Nanobody variants against an actinomycete 3-hydroxybutyryl-CoA dehydratase

The surface this nanobody covers on 3-hydroxybutyryl-CoA dehydratase from Actinomycetes is built around a helix, with strands and loops on either side. It mixes charged side chains with hydrophobic patches, and the binder meets it mainly through CDR2 and CDR3. All structures and outcomes here are computed predictions, and none comes from an experiment.

Target sequence: MRPFTLPSHDQVLELPALLEGEVTPDFIDGNGHMNIRHYLDAGASGADHLCRGMGIDDTYRGQRRLGIFTAEHHIRYLAEMHEGRKFSVHTALVARSNRAAHLLSLIIDRDAEVLSCTVEILVVGVGMDTRRPADFPDDIARHMDELVNQSDGLSWPLPLSGAMGIRIRSDRS

Starting nanobody: QLQLVESGGGLVQAGGSMRLSCAASRNIKDLDVGWHRQAPGKQRELVAKIFKTFIYYADSVKGRFTISRDNTKNTVYLQMNSLKVEDTAVYYCAAHERFDDNEYWGQGTQVTVSS

Backbone model:
């Protein structure tokens, strides 16, 4: 089990900022803080961006007839963000199997210089025509392995919950 | 069904500015909307995208291009400043739902940057 140690703002910035955003008035709940659904939106948007960048895009779905479905989220709210805060989203690929990938989005409050939220996302490769799990093609798997290697090369451990990860679904009849 | 119509392209001198518009046929506030470009002989590349207030820029355009949206007009804009000859391309607007197989593309608008 990895130590439960949060990376610093500067450590997370070693990962590229995939998205940047601002907490606007419509993000604010009755407590004056960013509504929790917008953290999920930001984290999921970072993950979508990373997936499209590795080749899981319109031609993957339309021509190759393959896709991904989200199976799980695990979200940790670490620091509140107030209206007007600027933030960035940094997403890493933690691990993959033949048909699943574990991603982690880190949401940084750029004004307060703190890690505000982590969003773990488990996605499963699927055949679009069958609607059943399917292995990642070799080219996609190689891109994923490159991203995992980049994540493993960080000087700091990714702040994982320990509550989720790659689990192979058993098909038992 | 979603239709996307690009406009605003044309000829501009290097160092100049140009604004592209992408008009959508329906509300796009919950869609990921982006600008892609394809230069002659090159693969199409994502230039900028916006989902709500979440924005991405490719490294080649950071600091020079600005993406924005006007939800009352269902329109996304790309403001291009300090244009370079290598920005010459056909620019496409695209929209999709996250992790979805429904992706919509415009027909493209030509941007030509002359030295």
């Amino acid at each position: 089990m990895r130590p439960f140690t949060l990376p610093s703002h500067d450590q997370v910035l070693e990962l590229p900022a995939l998205l940047e955003g601002e907490v606007t008035p419509d993000f604010i709940d009755g407590n004056g803080h960013m509504n929790i659904r917008h953290y999920l939106d930001a984290g999921a948007s970072g993950a979508d961006h990373l997936c499209r960048g590795m080749g899981i895009d319109d031609t993957y779905r339309g021509q190759r007839r393959l896709g991904i479905f989200t199976a799980e989220h695990h979200i940790r709210y670490l620091a509140e963000m107030h209206e007007g805060r600027k933030f960035s989203v940094h997403t890493a690929l933690v691990a993959r199997s033949n048909r699943a990938a574990h991603l982690l989005s880190l949401i940084i409050d750029r004004d307060a210089e703190v890690l505000s939220c982590t969003v773990e996302i488990l996605v499963v490769g699927v055949g679009m025509d069958t609607r059943r799990p399917a292995d990642f093609p070799d080219d996609i798997a190689r891109h994923m392995d490159e991203l995992v290697n980049q994540s493993d090369g960080l000087s700091w451990p990714l702040p994982l919950s320990g509550a989720m990860g790659i689990r192979i679904r058993s098909d038992r009849s | 069904q979603l239709q996307l119509v690009e406009s605003g392209g044309g000829l501009v001198q290097a160092g100049g500015s140009m604004r592209l518009s992408c008009a959508a046929s329906r509300n796009i506030k919950d869609l990921d909307v982006g600008w892609h470009r394809q230069a002659p002989g090159k693969q199409r590349e994502l230039v900028a995208k916006i989902f709500k207030t979440f924005i991405y820029y490719a490294d080649s355009v950071k600091g020079r291009f600005t993406i924005s949206r006007d939800n009352t007009k269902n329109t996304v804009y790309l403001q291009m400043n300090s244009l370079k000859v290598e920005d010459t391309a056909v620019y496409y607007c695209a929209a999709h739902e996250r992790f979805d197989d429904n992706e919509y593309w415009g027909q493209g608008t030509q941007v030509t940057v002359s030295s």

Numbering runs sequentially along each chain and follows no antibody scheme. Each variant is made from, and compared with, the best design so far, called the working design.

It seems that the first variant, with threonine in place of Ile55 and tyrosine in place of Phe99, binds less strongly in the prediction than the starting design. In CDR2, Ile55 makes a backbone hydrogen bond with the target's Glu20, while Phe99 in CDR3 rests against the target's Ala47, Asp48 and Ile68. A tyrosine hydroxyl could be awkward in that largely nonpolar spot, but the variant cannot be placed reliably on the target, and neither swap can be blamed alone.

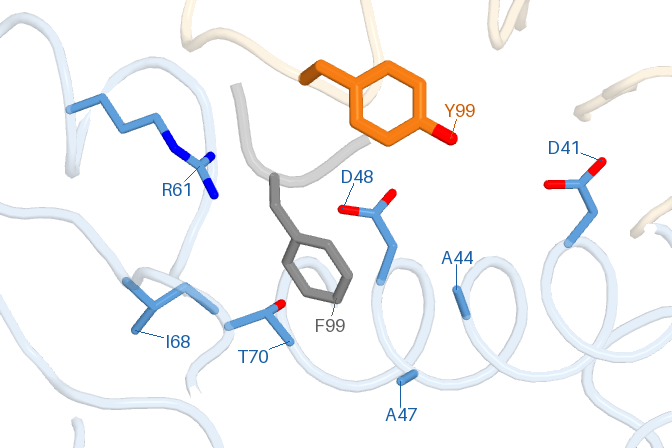
Tyrosine (orange) in place of Phe99 (gray), overlaid on the starting pose, with target residues including Ala47, Asp48 and Ile68 in blue. In every panel, a dashed line is a polar contact in that particular model; only those that persist from model to model count as bonds in the text.

Against the target, the form with threonine in place of Lys52 is predicted to perform far worse than the working design. This CDR2 lysine forms a salt bridge with Asp41 on the target's helix. The variant's own pose is uncertain, but a short, neutral threonine cannot supply that charge pair, which is the likely cost.

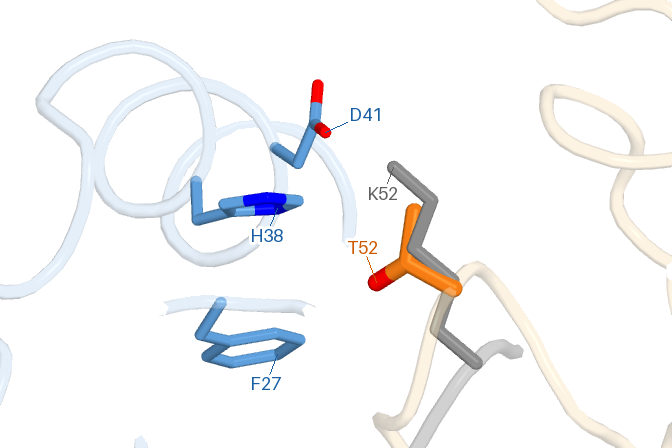
Threonine in place of Lys52, with the target's Phe27, His38 and Asp41.

Threonine in place of Asp101 pushes predicted binding sharply upward. The CDR3 aspartate lies against the target's Arg61 and Met128, whereas threonine settles on Ile56 and Asp57. Elsewhere, the binder's Phe99 reaches the target's Ile121 and Val123, and its Lys52 gains a hydrogen bond to the target's His38. Removing a negative charge near the target's Asp57 and Asp58 plausibly lets the loop seat better. This variant becomes the working design.

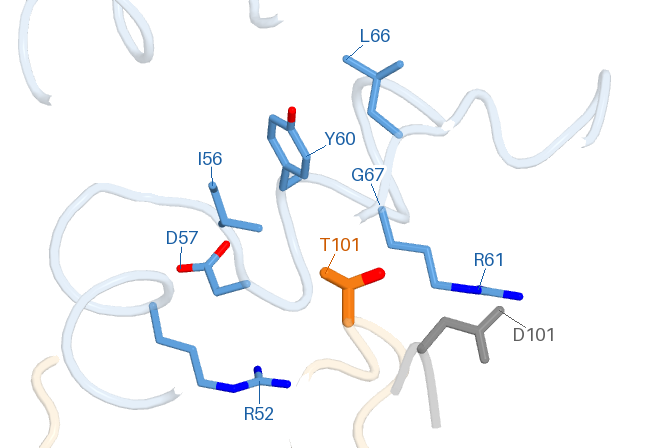
Threonine in place of Asp101, with the target's Ile56, Asp57 and Arg61.

Valine in place of Lys52 leaves the binder's modelled hold on the target much looser. The lysine touches the target's Phe27, hydrogen-bonds to His38 and pairs with Asp41, and valine keeps only the Phe27 contact. Any relief from taking a positive charge away from the target's Arg37 appears too small to compensate. As with threonine, the result suggests that this position needs reach and charge.

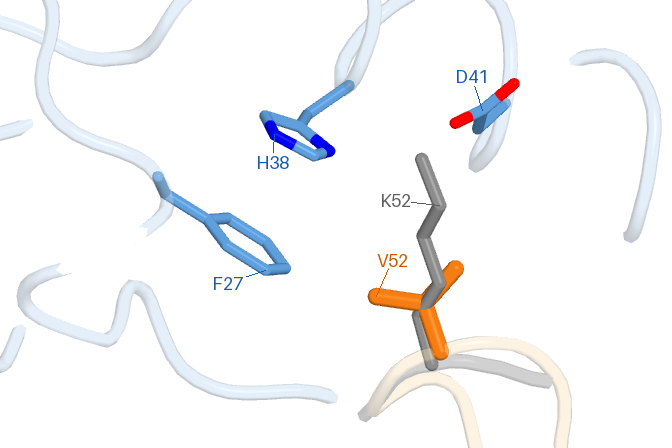
Valine in place of Lys52, with the target's Phe27, His38 and Asp41.

Leucine in place of Phe54, together with threonine in place of Ile55, seems to help predicted binding. Leucine keeps the ring's contacts with the target's Leu19, Ala42 and Phe87, while giving up Phe27 and Asp41. Threonine preserves the backbone bond to the target's Glu20. The binder's Phe99 also picks up the target's Ala44, although Lys52 loses its bond to His38. Leucine suits a hydrophobic patch and threonine suits a strand, but their contributions cannot be separated. Both are carried forward.

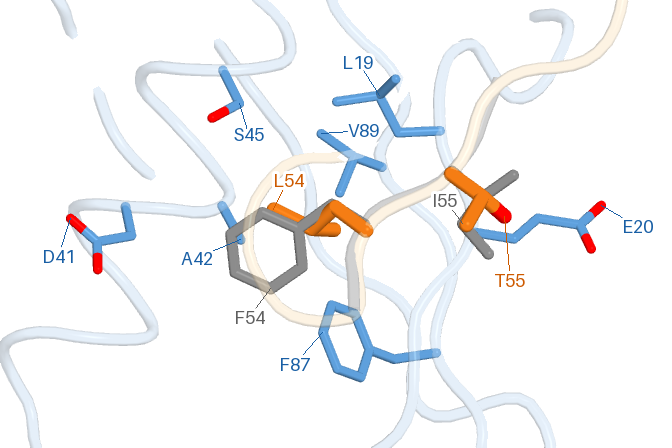
Leucine in place of Phe54 and threonine in place of Ile55, with the target's Leu19, Glu20, Ala42 and Phe87.

It seems from the model that the variant with proline in place of Phe51 binds far less strongly than the working design. The phenylalanine leans on the target's Asp41, while proline touches Leu19 instead. The binder's Thr53 loses its hydrogen bond to the backbone of the target's Glu22, and Phe99 comes away from Ala44. Proline restricts the backbone and has no amide hydrogen, so it probably distorts CDR2.

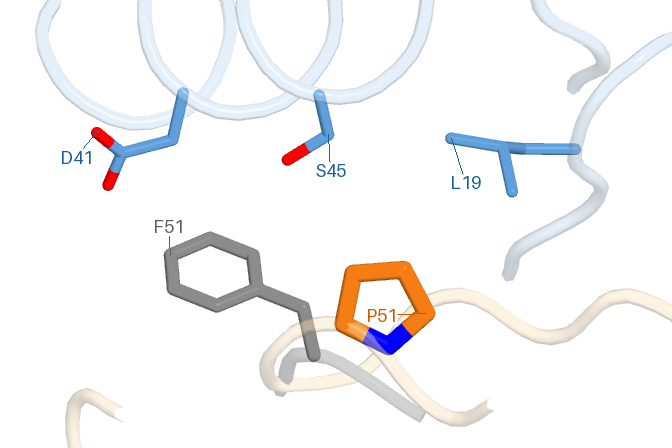
Proline in place of Phe51, with the target's Leu19, Asp41 and Ser45.

The form with valine in place of Leu54 is expected to perform worse against the target than the working design. Both side chains touch the target's Leu19, Ala42 and Phe87, so the contacts do not explain the difference. Leucine stays.

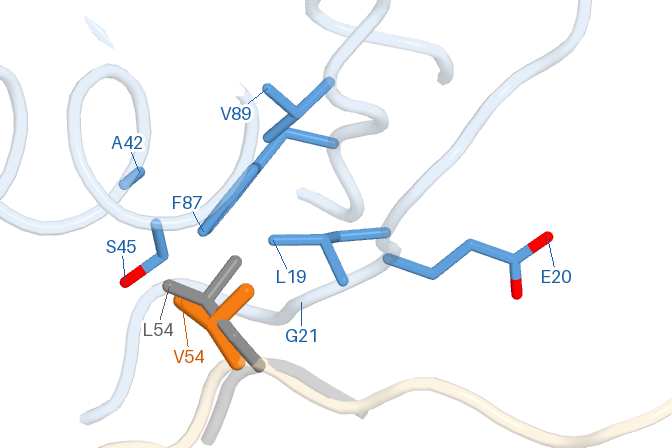
Valine in place of Leu54, with the target's Leu19, Ala42 and Phe87.

Basically, leucine in place of Arg98 pushes computed binding upward. This CDR3 arginine lies along the target's Ala44, Ser45 and Asp48, and engages Asp41 through both a salt bridge and a hydrogen bond to its backbone. Leucine lets go of Asp41 but keeps the rest. Nearby, the binder's Phe51 gains the target's Ser45, and Phe99 trades Ile68 for Thr70. The target's Arg52 gains contact with the binder's Glu103 and loses a hydrogen bond to His96. Leucine may cover this part of the helix without the cost of stripping water from a charged group, and it joins the working design.

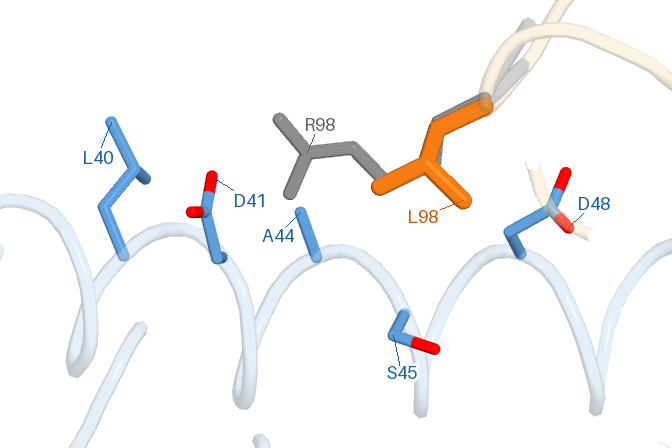
Leucine in place of Arg98, with the target's Asp41, Ala44, Ser45 and Asp48.

Tryptophan in place of Glu103 leaves the predicted hold about as it was. The CDR3 glutamate forms a salt bridge with the target's Arg52 but also sits near the like charge of Asp58. Tryptophan lies against both of these and Asp57, while Arg52 pairs with the binder's Asp32 and loses its contacts with His96 and Asp100. The gains and losses appear to cancel, and the swap is not kept.

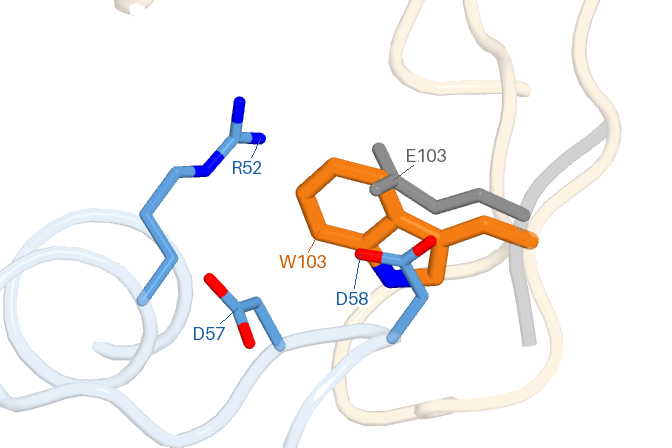
Tryptophan in place of Glu103, with the target's Arg52, Asp57 and Asp58.

Against the target, the form with tryptophan in place of His96 and leucine in place of Phe99 is predicted to perform worse. Like the histidine, tryptophan hydrogen-bonds to the target's Asp48 and rests on Arg52. Leucine keeps the target's Ala44, Ala47, Asp48 and Ile121 but falls short of Thr70 and Val123. The binder's Asp100 also loses its backbone bond to Arg52. A less well filled pocket is a reasonable explanation, though the tryptophan may share the responsibility.

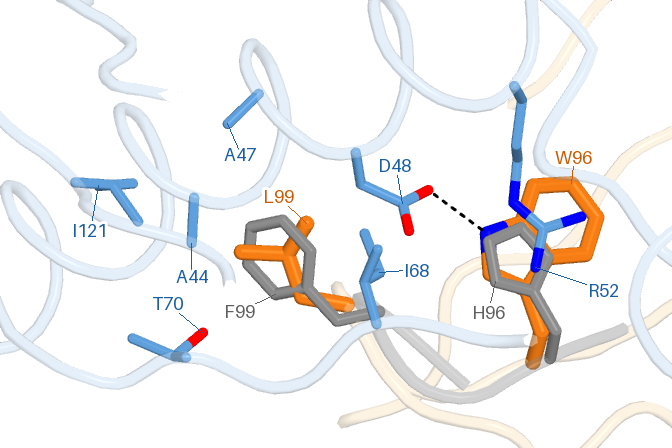
Tryptophan in place of His96 and leucine in place of Phe99, with the target's Asp48, Arg52, Thr70 and Ile121.

Tryptophan in place of Leu54, along with valine in place of Thr101, seems not to matter for predicted binding. Tryptophan keeps leucine's partners, spreads onto the target's Phe27 and Asp41, and hydrogen-bonds to Ser45, which the binder's Phe51 no longer touches. Valine retains threonine's contacts, including a backbone bond with the target's Asp58, and adds Gly67. The extra contact brings no clear net gain, so the working design is unchanged.

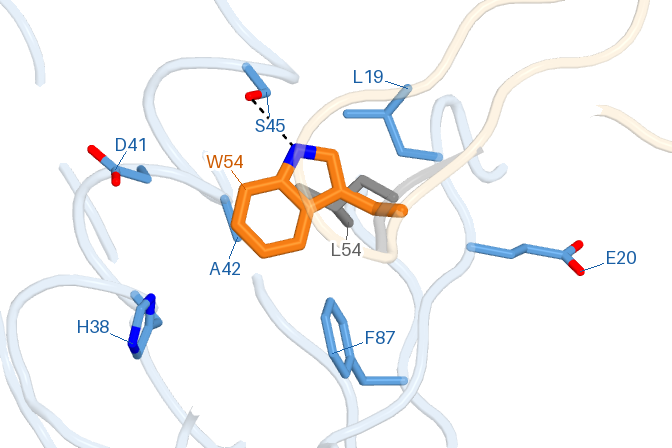
Tryptophan in place of Leu54, with the target's Leu19, Asp41, Ser45 and Phe87.

It seems that the variant with glutamine in place of Thr55 binds, as modelled, about as strongly as the working design. Both residues bond to the target's Glu20 backbone to backbone, an interaction that asks little of the side chain. Threonine is retained.

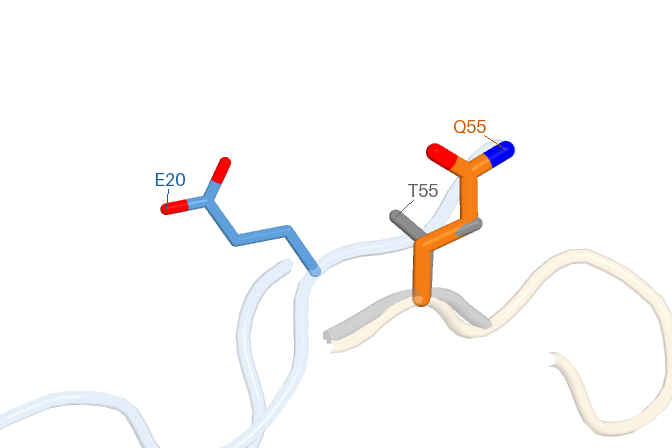
Glutamine in place of Thr55, with the target's Glu20.

The form with isoleucine in place of Tyr56 is computed to perform worse than the working design. This CDR2 tyrosine lies against the target's His49. Isoleucine keeps that contact and adds Leu18 and Leu19, while the binder's Thr53 slips off the target's Thr24. A flat ring may match the histidine better, or the branched side chain may shift the loop, but the contacts do not settle the matter.

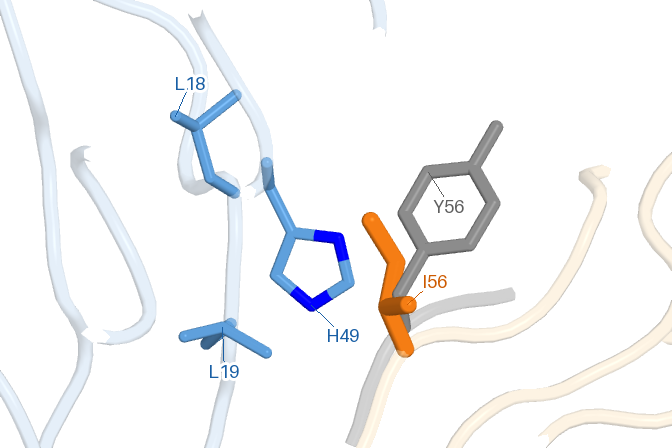
Isoleucine in place of Tyr56, with the target's Leu18, Leu19 and His49.

Alanine in place of Leu54 moves predicted binding basically nowhere, and leucine stays. Alanine touches only the target's Leu19, giving up Ala42 and Phe87. Filling this patch therefore appears to contribute little, and valine's poorer showing cannot be put down to its smaller size. Its branching next to the backbone is one possible cause.

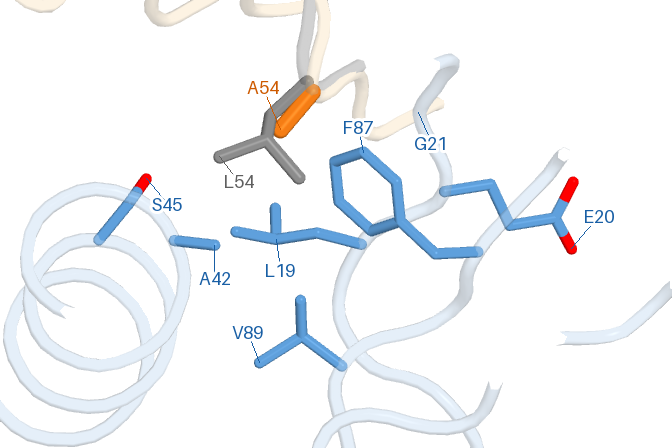
Alanine in place of Leu54, with the target's Leu19, Ala42 and Phe87.

Lysine in place of Thr55 leaves the expected hold much as it was. The backbone bond with the target's Glu20 persists, and no salt bridge forms with that glutamate. Here too the backbone seems to do the work, and the swap is not kept.

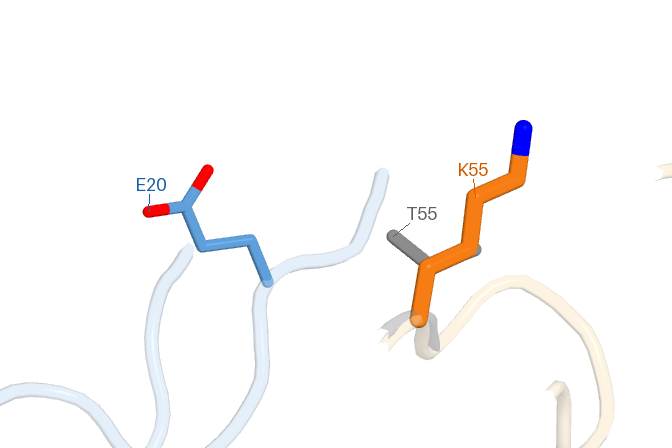
Lysine in place of Thr55, with the target's Glu20.

The best design overall has leucine in place of Phe54, threonine in place of Ile55, leucine in place of Arg98 and threonine in place of Asp101. It is predicted to bind far better than the start, and its interface is modelled with confidence.

Final nanobody: QLQLVESGGGLVQAGGSMRLSCAASRNIKDLDVGWHRQAPGKQRELVAKIFKTLTYYADSVKGRFTISRDNTKNTVYLQMNSLKVEDTAVYYCAAHELFDTNEYWGQGTQVTVSS

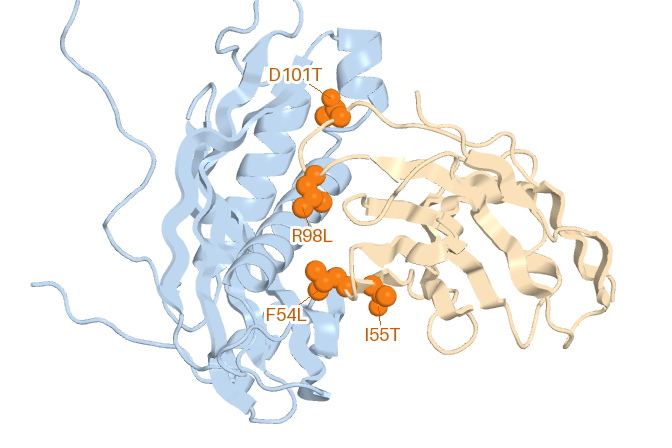
The final complex, with the target in pale blue, the binder in pale orange and the side chains that differ from the start as orange spheres.

In CDR3, the predictions favor a small neutral residue such as threonine at 101, beside the target's Asp57 and Asp58, and leucine over arginine at 98, against the helix. They also support keeping Phe99 among the target's Ala47, Thr70, Ile121 and Val123, although it is only ever changed alongside another residue. In CDR2, they favor Lys52 paired with the target's Asp41, Tyr56 against His49, and a backbone that can bond to Glu20. Position 55 accepts several polar side chains, 54 takes alanine about as well as leucine, and 103 takes tryptophan about as well as glutamate. The choices to avoid, on these predictions, are aspartate at 101, a short neutral residue at 52 and proline at 51, followed by valine at 54 and isoleucine at 56.